# An antibody Fv against a thiamine-binding domain protein

A loop phenylalanine, surrounded by heavy-chain side chains, marked the site on this target, a thiamine-binding protein domain-containing protein from Actinomycetota. All structures and outcomes below were computational predictions, not laboratory measurements.

Target: MSSEKARAEFTIEPFTEGDPGPHVKETISVAKRSGLNVEIGPFGTTVTGEQEKIFELVSNLLKTAMENGASRVSLQVTSI

Starting Fv: VH: QVQLQESGPGLVAPSQSLSITCTVSGFSLTSYYVNWVRQPPGKGLEWLGMINYGGRTAYNSALKSRLSISKDNSKSQVFLKMNSLHTDDTARYYCARGRLVNADYWGQGTTLTVSS VL: DIVLTQSPASLSASVGETVTITCRASGNEEGNFAWYQQKQGKSPQLLVYSASNLEDGVPSRFSGSGSGTQYSLKINSLQPEDFGSYYCQHTNLKSITFGGGTKLEIK

This is the structural model for those sequences.
């Protein structure tokens, strides 16, 4: 048994600089409410934490983005 | 013991190019971002750009046409190149580790003087 | 790009006083907010990330707060080692921006 850590990095399309739509805003909001470490930057949004919690969050991120009109979510998950 | 150390030319003539090397230890460039930040004498901090763990770069839009950031993961080195130097580019140049975007460890910085 | 306006640009205070430095963002874009301290002659150091989280090793007399376009750094019971310059930073999906800085001097 181990407490593995993971990092999820995601971007949500379409993205309008200065006026992101609800698919972006709602998805970032889900990430921020997760209690995990969230950082927003020029390469997208990154969340770090316990691996099992990252898996649960990713499922919610994908659903939220698509339900709010995203055309694409690009996602990388890295074991750290 | 995370460390970053900048190494640069010190004095450069206008219109020439700057090359600064950031040598890191205590962490892997495949796991962290590196930022470049400068500070003119007596002035505030100005973000120049960054390189992520995968090698993608982002730049300050006002300086983007003159900047290039690259790295060599195996040598633990990050490189800043700035072309077409002006006297206004005189500053202390820092590299700083980002766990992500927030810079948690900084080098001592290296001073560049651009003088004609 | 987001412009950060720090207030005040300079501030004099006595040891033991409480001071507040503010930072206003020009737009309400989703992003991260941080505060850095730079003691004279030294490199900057991260104090606060994600608006209100203290970096490890930062004394509890420092606190960050705010959301949207308005953010503050509060220093309770000012100590001699606290004087120097303070910079806010905003990071969004495009860029990273520093505020113009606040120079804190001991009276």
């Amino acid at each position: 048994m181990s407490s593995e850590k993971a990092r999820a990095e995601f971007t949500i399309e379409p993205f309008t600089e200065g006026d992101p739509g609800p698919h972006v805003k709602e998805t970032i909001s889900v990430a921020k409410r997760s209690g995990l470490n969230v950082e927003i930057g020029p390469f997208g949004t990154t969340v770090t934490g316990e691996q099992e919690k990252i898996f649960e969050l990713v499922s919610n991120l994908l659903k939220t983005a698509m339900e709010n009109g995203a055309s694409r979510v690009s996602l990388q998950v890295t074991s750290i | 013991q995370v460390q970053l150390q900048e190494s640069g030319p010190g004095l450069v003539a206008p219109s020439q190019s700057l090359s600064i090397t950031c040598t890191v230890s205590g962490f892997s460039l495949t796991s962290y971002y590196v930022n470049w930040v400068r500070q003119p004498p007596g002035k505030g901090l100005e973000w120049l750009g960054m390189i992520n763990y995968g090698g993608r770069t982002a730049y300050n839009s006002a300086l983007k046409s003159r900047l290039s950031i690259s790295k060599d993961n195996s040598k633990s080195q990050v490189f800043l190149k700035m072309n077409s130097l002006h006297t206004d580019d005189t500053a202390r140049y820092y590299c700083a580790r980002g766990r992500l975007v927030n810079a948690d460890y900084w080098g001592q910085g290296t001073t560049l003087t651009v003088s004609s | 790009d987001i412009v950060l306006t720090q207030s005040p640009a300079s501030l004099s205070a006595s040891v033991g006083e409480t001071v507040t430095i503010t930072c206003r963002a020009s737009g309400n874009e989703e992003g991260n907010f941080a505060w850095y301290q730079q003691k004279q002659g030294k490199s900057p150091q991260l104090l606060v990330y994600s608006a209100s989280n203290l970096e490890d090793g930062v004394p509890s007399r420092f606190s960050g707060s705010g959301s949207g376009t308005q953010y503050s750094l509060k220093i309770n019971s000012l100590q001699p080692e606290d004087f120097g310059s303070y910079y806010c930073q905003h990071t969004n999906l495009k860029s990273i921006t520093f505020g113009g800085g606040t120079k804190l001097e001991i009276k």

Numbering is sequential along each chain. Antibody residues are labelled heavy or light, and all others belong to the target. Each mutant was built on, and compared with, the best design so far (the incumbent).

## The Asn37–Ile40 strand and its neighbours

The first mutant combined heavy Arg99Thr/Val101Ile with light Asn32Pro. Heavy Arg99 had grazed Asn37, while heavy Val101 and light Asn32 had hydrogen-bonded to Glu39 and the Ile40 backbone, respectively. The set was predicted to reduce affinity, and no reliable pose emerged. Proline cannot donate a hydrogen bond, which may have contributed.

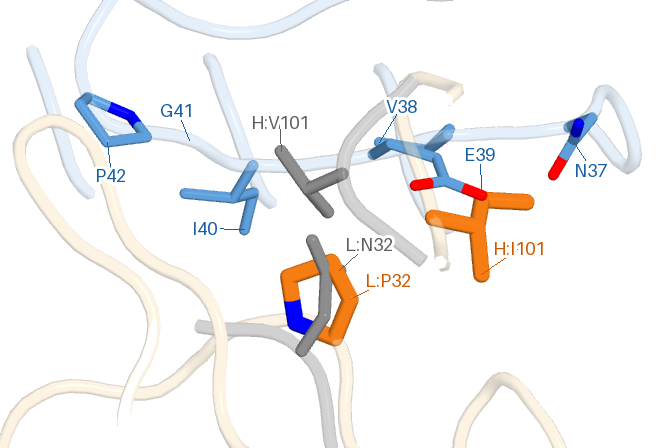
Heavy Val101Ile and light Asn32Pro, overlaid on the earlier pose beside Glu39 and Ile40, with old side chains gray, new ones orange and target residues blue. Each close-up shows one of several predicted models, with close polar atoms joined by dashes; the discussion ignores those that don't recur across predictions.

Heavy Arg99Lys was paired with light Asn92Tyr/Leu93Val. Heavy Arg99 and light Asn92 had made only glancing contacts, whereas light Leu93 had packed against Phe15, Ile40 and Gly44. With these changes, the incumbent was expected to be roughly matched, and it was retained. Light Tyr92 and Val93 both engaged Ile40 while light Asn32 released it, so gains and losses may have cancelled.

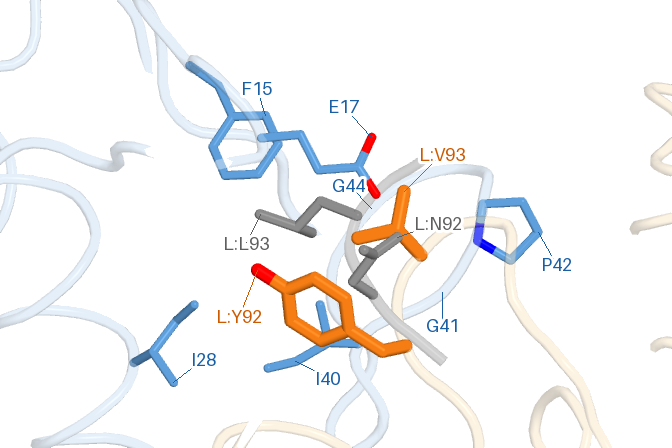
Light Leu93Val/Asn92Tyr near Phe15, Glu17 and Ile40.

## The Phe43 loop

Heavy Tyr33Asn/Asn52Asp and light Leu93Asp altered two residues lying against Phe43 and the leucine contacting Phe15 and Ile40. Together they yielded a looser predicted binder that could not be placed with confidence. Removing an aromatic ring and putting carboxylates against nonpolar surfaces were both plausible causes.

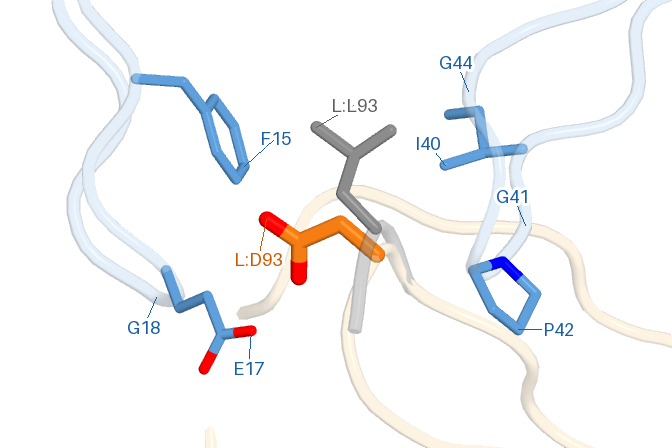
Light Leu93Asp near Phe15, Glu17 and Ile40.

Heavy Asn52Phe alone enlarged a residue that had packed on Phe43. This mutant showed reduced binding in the model and had no dependable pose. Although aromatic rings often pair well, there may have been too little room here.

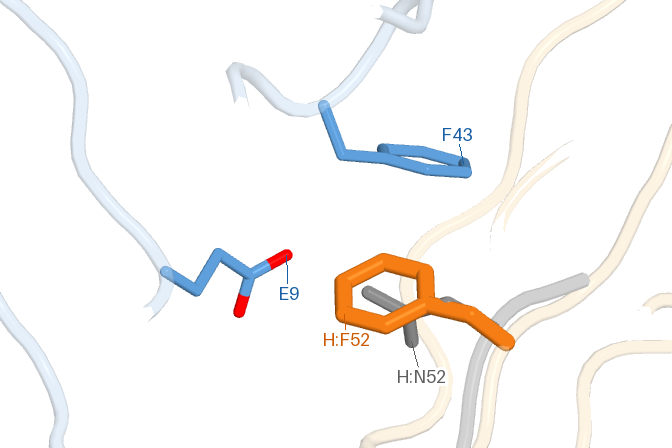
Heavy Asn52Phe, overlaid on the earlier pose near Glu9 and Phe43.

Heavy Leu100Tyr was combined with light Glu29Asp/Ser95Gly. Heavy Leu100 had rested on Glu39 and Thr46, light Glu29 had hydrogen-bonded to the Gly18 backbone, and light Ser95 had brushed Pro42. Following these substitutions, predicted binding was greatly enhanced, and the mutant became the incumbent. Heavy Tyr100 kept the leucine's contacts and reached into the loop, packing on Gly41, Phe43 and Gly44 and hydrogen-bonding to their backbone. Light Asp29 had no stable partner and light Gly95 stayed peripheral. The tyrosine, with a ring for packing and a hydroxyl for exposed peptide groups, was therefore the likeliest contributor, although it was not tested alone.

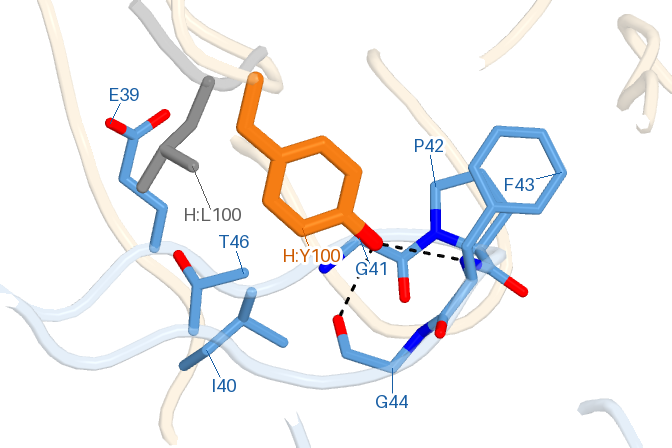
Heavy Leu100Tyr with Glu39, Thr46 and the Gly41–Gly44 loop.

Heavy Met50Glu/Arg56Lys and light Glu30Tyr came next. Both heavy residues had packed on Phe43, the methionine also on Pro42, and the light Glu30 backbone had bonded to Lys32. The combination was predicted to reduce affinity sharply, leaving the pose unresolved. Burying a charge against Pro42 and Phe43 was a possible reason.

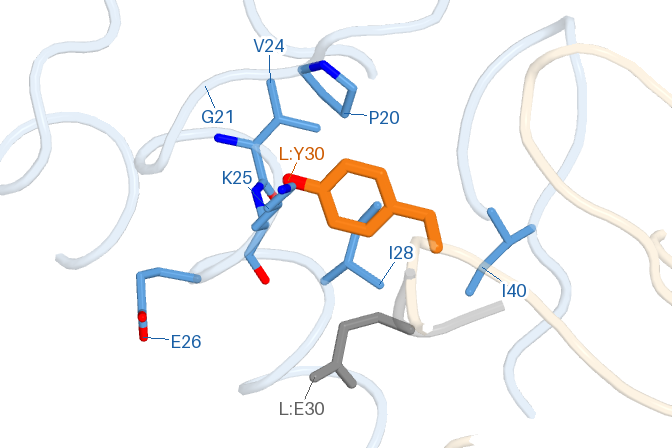
Light Glu30Tyr, overlaid on the earlier pose near Pro20, Lys25 and Ile28.

## The Glu17 loop and adjacent helix

Light Lys94Glu reversed the charge of a residue that had initially formed a salt bridge with Glu17 but now only skimmed it and Pro42. The incumbent was predicted to be outperformed, and the substitution was carried forward. Light Glu94 packed on Glu17 and hydrogen-bonded to the Gly18 backbone, which apparently outweighed any repulsion between the acids.

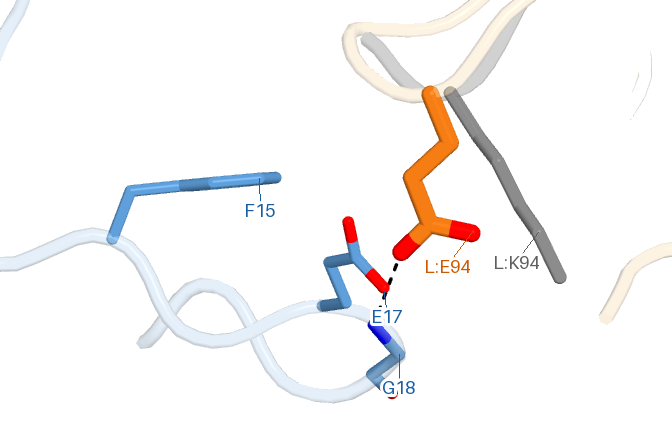
Light Lys94Glu beside Phe15, Glu17 and Gly18.

Light Glu30Ala shortened a residue that had packed on Lys25 and bonded through its backbone to Lys32. It yielded a binder computed to be about equivalent and was not adopted. The alanine lay against Lys25 and Ile28, suggesting that this helix face did not require an acid.

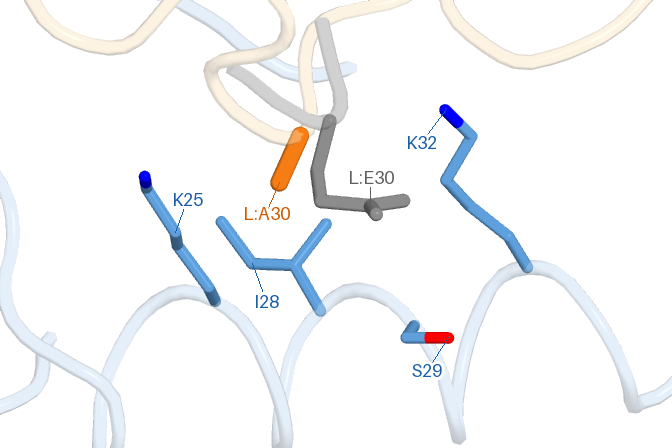
Light Glu30Ala beside Lys25, Ile28 and Lys32.

Heavy Arg56Ile accompanied light Asn92Ala/Leu93Met. Heavy Arg56 had contacted Phe43, light Asn92 had been marginal, and light Leu93 had by now spanned Phe15, Ile28, Ile40 and Gly44. The mutant showed reduced predicted binding. Heavy Ile56 still met Phe43, but light Met93 packed only on Phe15, so the branched leucine may have filled this hollow better.

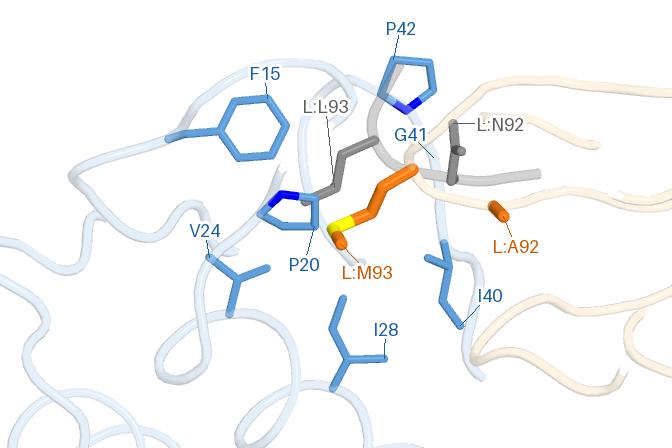
Light Leu93Met/Asn92Ala near Phe15, Ile28 and Ile40.

## The strands around Glu9 and Glu39

Heavy Tyr53Ile replaced a residue hydrogen-bonded to Glu9. Following this change, modelled binding was essentially unaltered, and the tyrosine stayed. The isoleucine made no lasting contact, implying that the bond had contributed little.

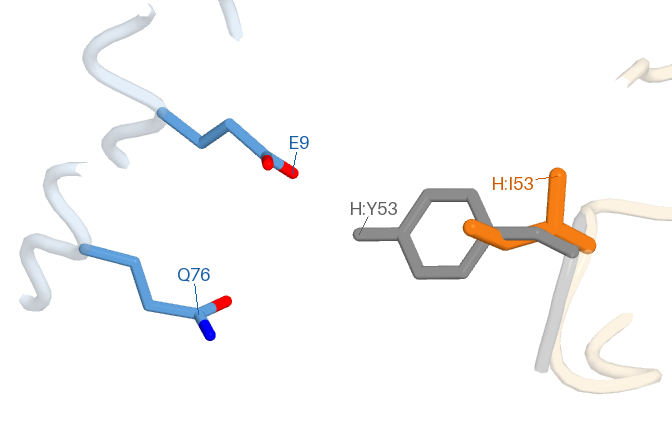
Heavy Tyr53Ile near Glu9 and Gln76.

Heavy Val101His changed a residue that had packed on Glu39 and bonded to it through the backbone. It was predicted to reduce affinity greatly. The histidine merely grazed Ile40, and heavy Tyr100 lost its hydrogen bonds to the loop. The larger, polar ring probably displaced this stretch of CDR-H3.

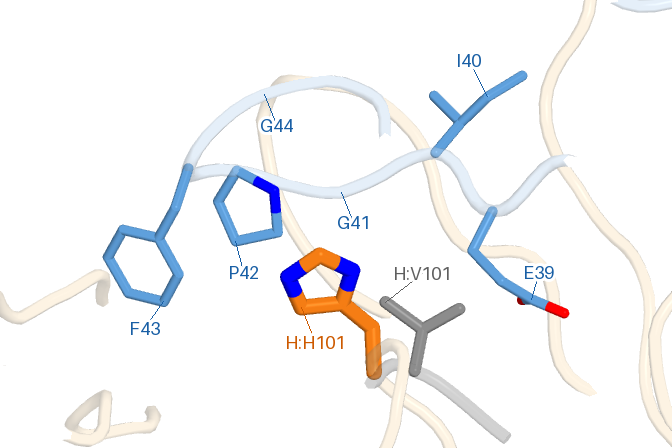
Heavy Val101His beside Glu39, Ile40 and the Gly41–Gly44 loop.

Heavy Tyr53Trp was joined with light Leu93Ser/Gly95Val, at positions that had bonded to Glu9, filled the Phe15–Ile40 hollow and brushed Pro42, respectively. The incumbent was expected to remain the better binder. Heavy Trp53 kept the Glu9 bond and added packing on Gln76, but light Ser93 made only faint contacts, and backbone-mediated bonds to Glu39 and Lys32 disappeared elsewhere. Lost nonpolar packing was a likely factor.

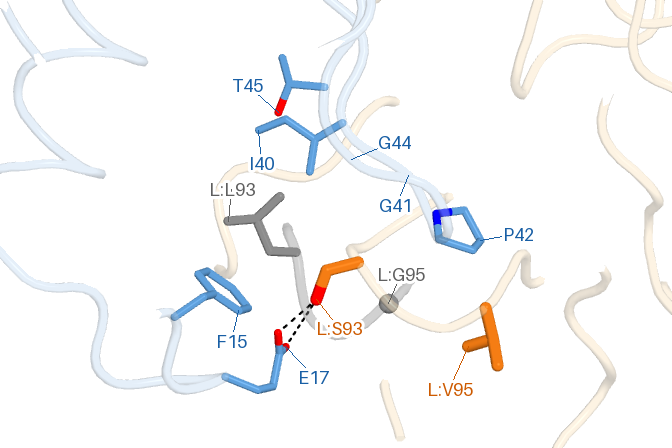
Light Leu93Ser/Gly95Val near Phe15, Ile40 and Pro42.

## The surface from the helix to Gly44

Heavy Tyr100Pro/Val101Ile and light Glu94Tyr changed the residues contacting the Gly41–Gly44 loop, Glu39 and Glu17–Gly18, respectively. They yielded a much looser predicted binder. Heavy Ile101 and light Tyr94 preserved their predecessors' contacts, whereas heavy Pro100 retained only Glu39 and Thr46, pointing to the loss of the loop as the probable cause.

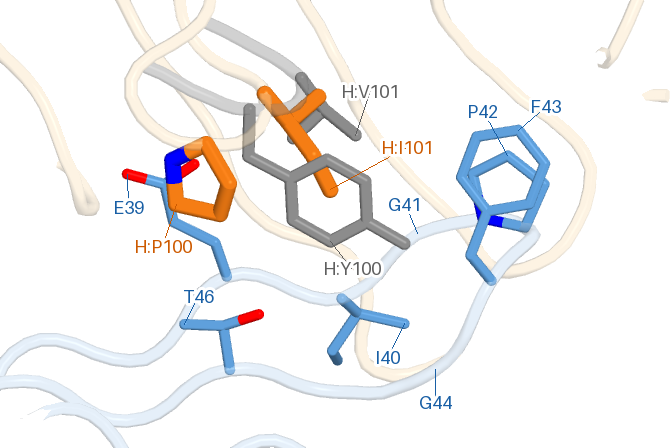
Heavy Tyr100Pro/Val101Ile with Glu39, Thr46 and the Gly41–Gly44 loop.

In light Glu30Val/Asn53Lys/Thr91Ser, the glutamate had contacted Lys25 and Lys32, the asparagine had lacked a steady partner, and the threonine had bonded to the Ile40 backbone. The mutant showed improved computed binding and became the incumbent. Light Val30 packed on Pro20, Lys25 and Ile28, and light Ser91 kept the Ile40 bond. Light Lys53 bonded to the Gly35 backbone and lay along Leu36 and Asn37, with light Tyr49 and Ser50 also meeting Asn37. The wider footprint probably helped, although no substitution was isolated.

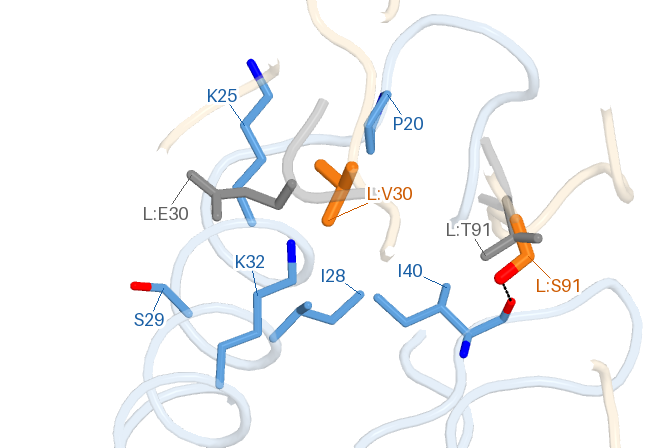
Light Glu30Val/Thr91Ser near Pro20, Lys25, Ile28 and Ile40.

Heavy Tyr100Pro, by itself, replaced the side chain lying across Glu39, Thr46 and the Gly41–Gly44 loop. Following this substitution, predicted binding was strongly reduced. Proline again kept Glu39 and Thr46 but lost the loop, supporting a central role for the tyrosine, though backbone restriction may have added to the cost.

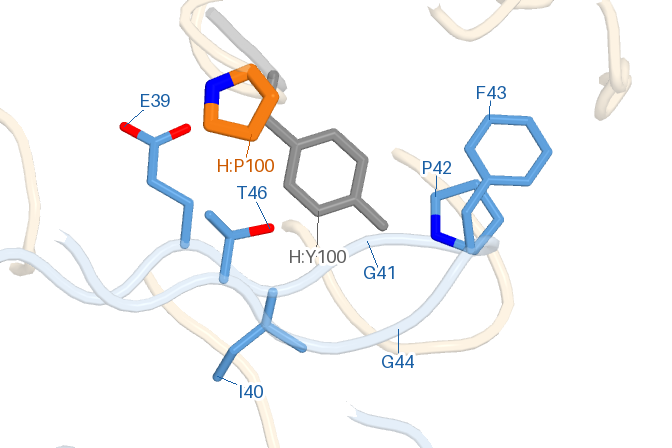
Heavy Tyr100Pro with Glu39, Thr46 and the Gly41–Gly44 loop.

## The complete interface

The best design carried heavy Leu100Tyr and light Glu29Asp/Glu30Val/Asn53Lys/Thr91Ser/Lys94Glu/Ser95Gly. It had a confidently modelled interface and was predicted to bind far better than the starting Fv.

Final Fv: VH: QVQLQESGPGLVAPSQSLSITCTVSGFSLTSYYVNWVRQPPGKGLEWLGMINYGGRTAYNSALKSRLSISKDNSKSQVFLKMNSLHTDDTARYYCARGRYVNADYWGQGTTLTVSS VL: DIVLTQSPASLSASVGETVTITCRASGNDVGNFAWYQQKQGKSPQLLVYSASKLEDGVPSRFSGSGSGTQYSLKINSLQPEDFGSYYCQHSNLEGITFGGGTKLEIK

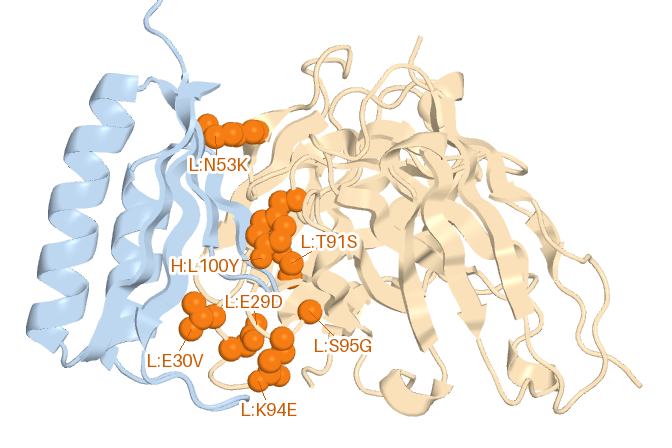
The final complex, with the target pale blue, the Fv pale orange and side chains differing from the start as orange spheres.

The predictions favored tyrosine at heavy 100, bonding to the Gly41–Gly44 backbone, and a compact nonpolar residue at heavy 101 against Glu39. They favored keeping heavy Tyr33, Met50 and Asn52 around Phe43, and a branched aliphatic residue, preferably leucine, at light 93. Glutamate suited light 94 despite nearby Glu17. Valine at light 30 and lysine at light 53, favored as part of one set, extended contact to the helix and Gly35–Asn37, while heavy 53 was permissive.

The clearest substitutions to avoid were proline at heavy 100, histidine at heavy 101 and phenylalanine at heavy 52. On weaker evidence from combined mutants, the predictions also disfavored acids against Phe43 and polar residues at light 93.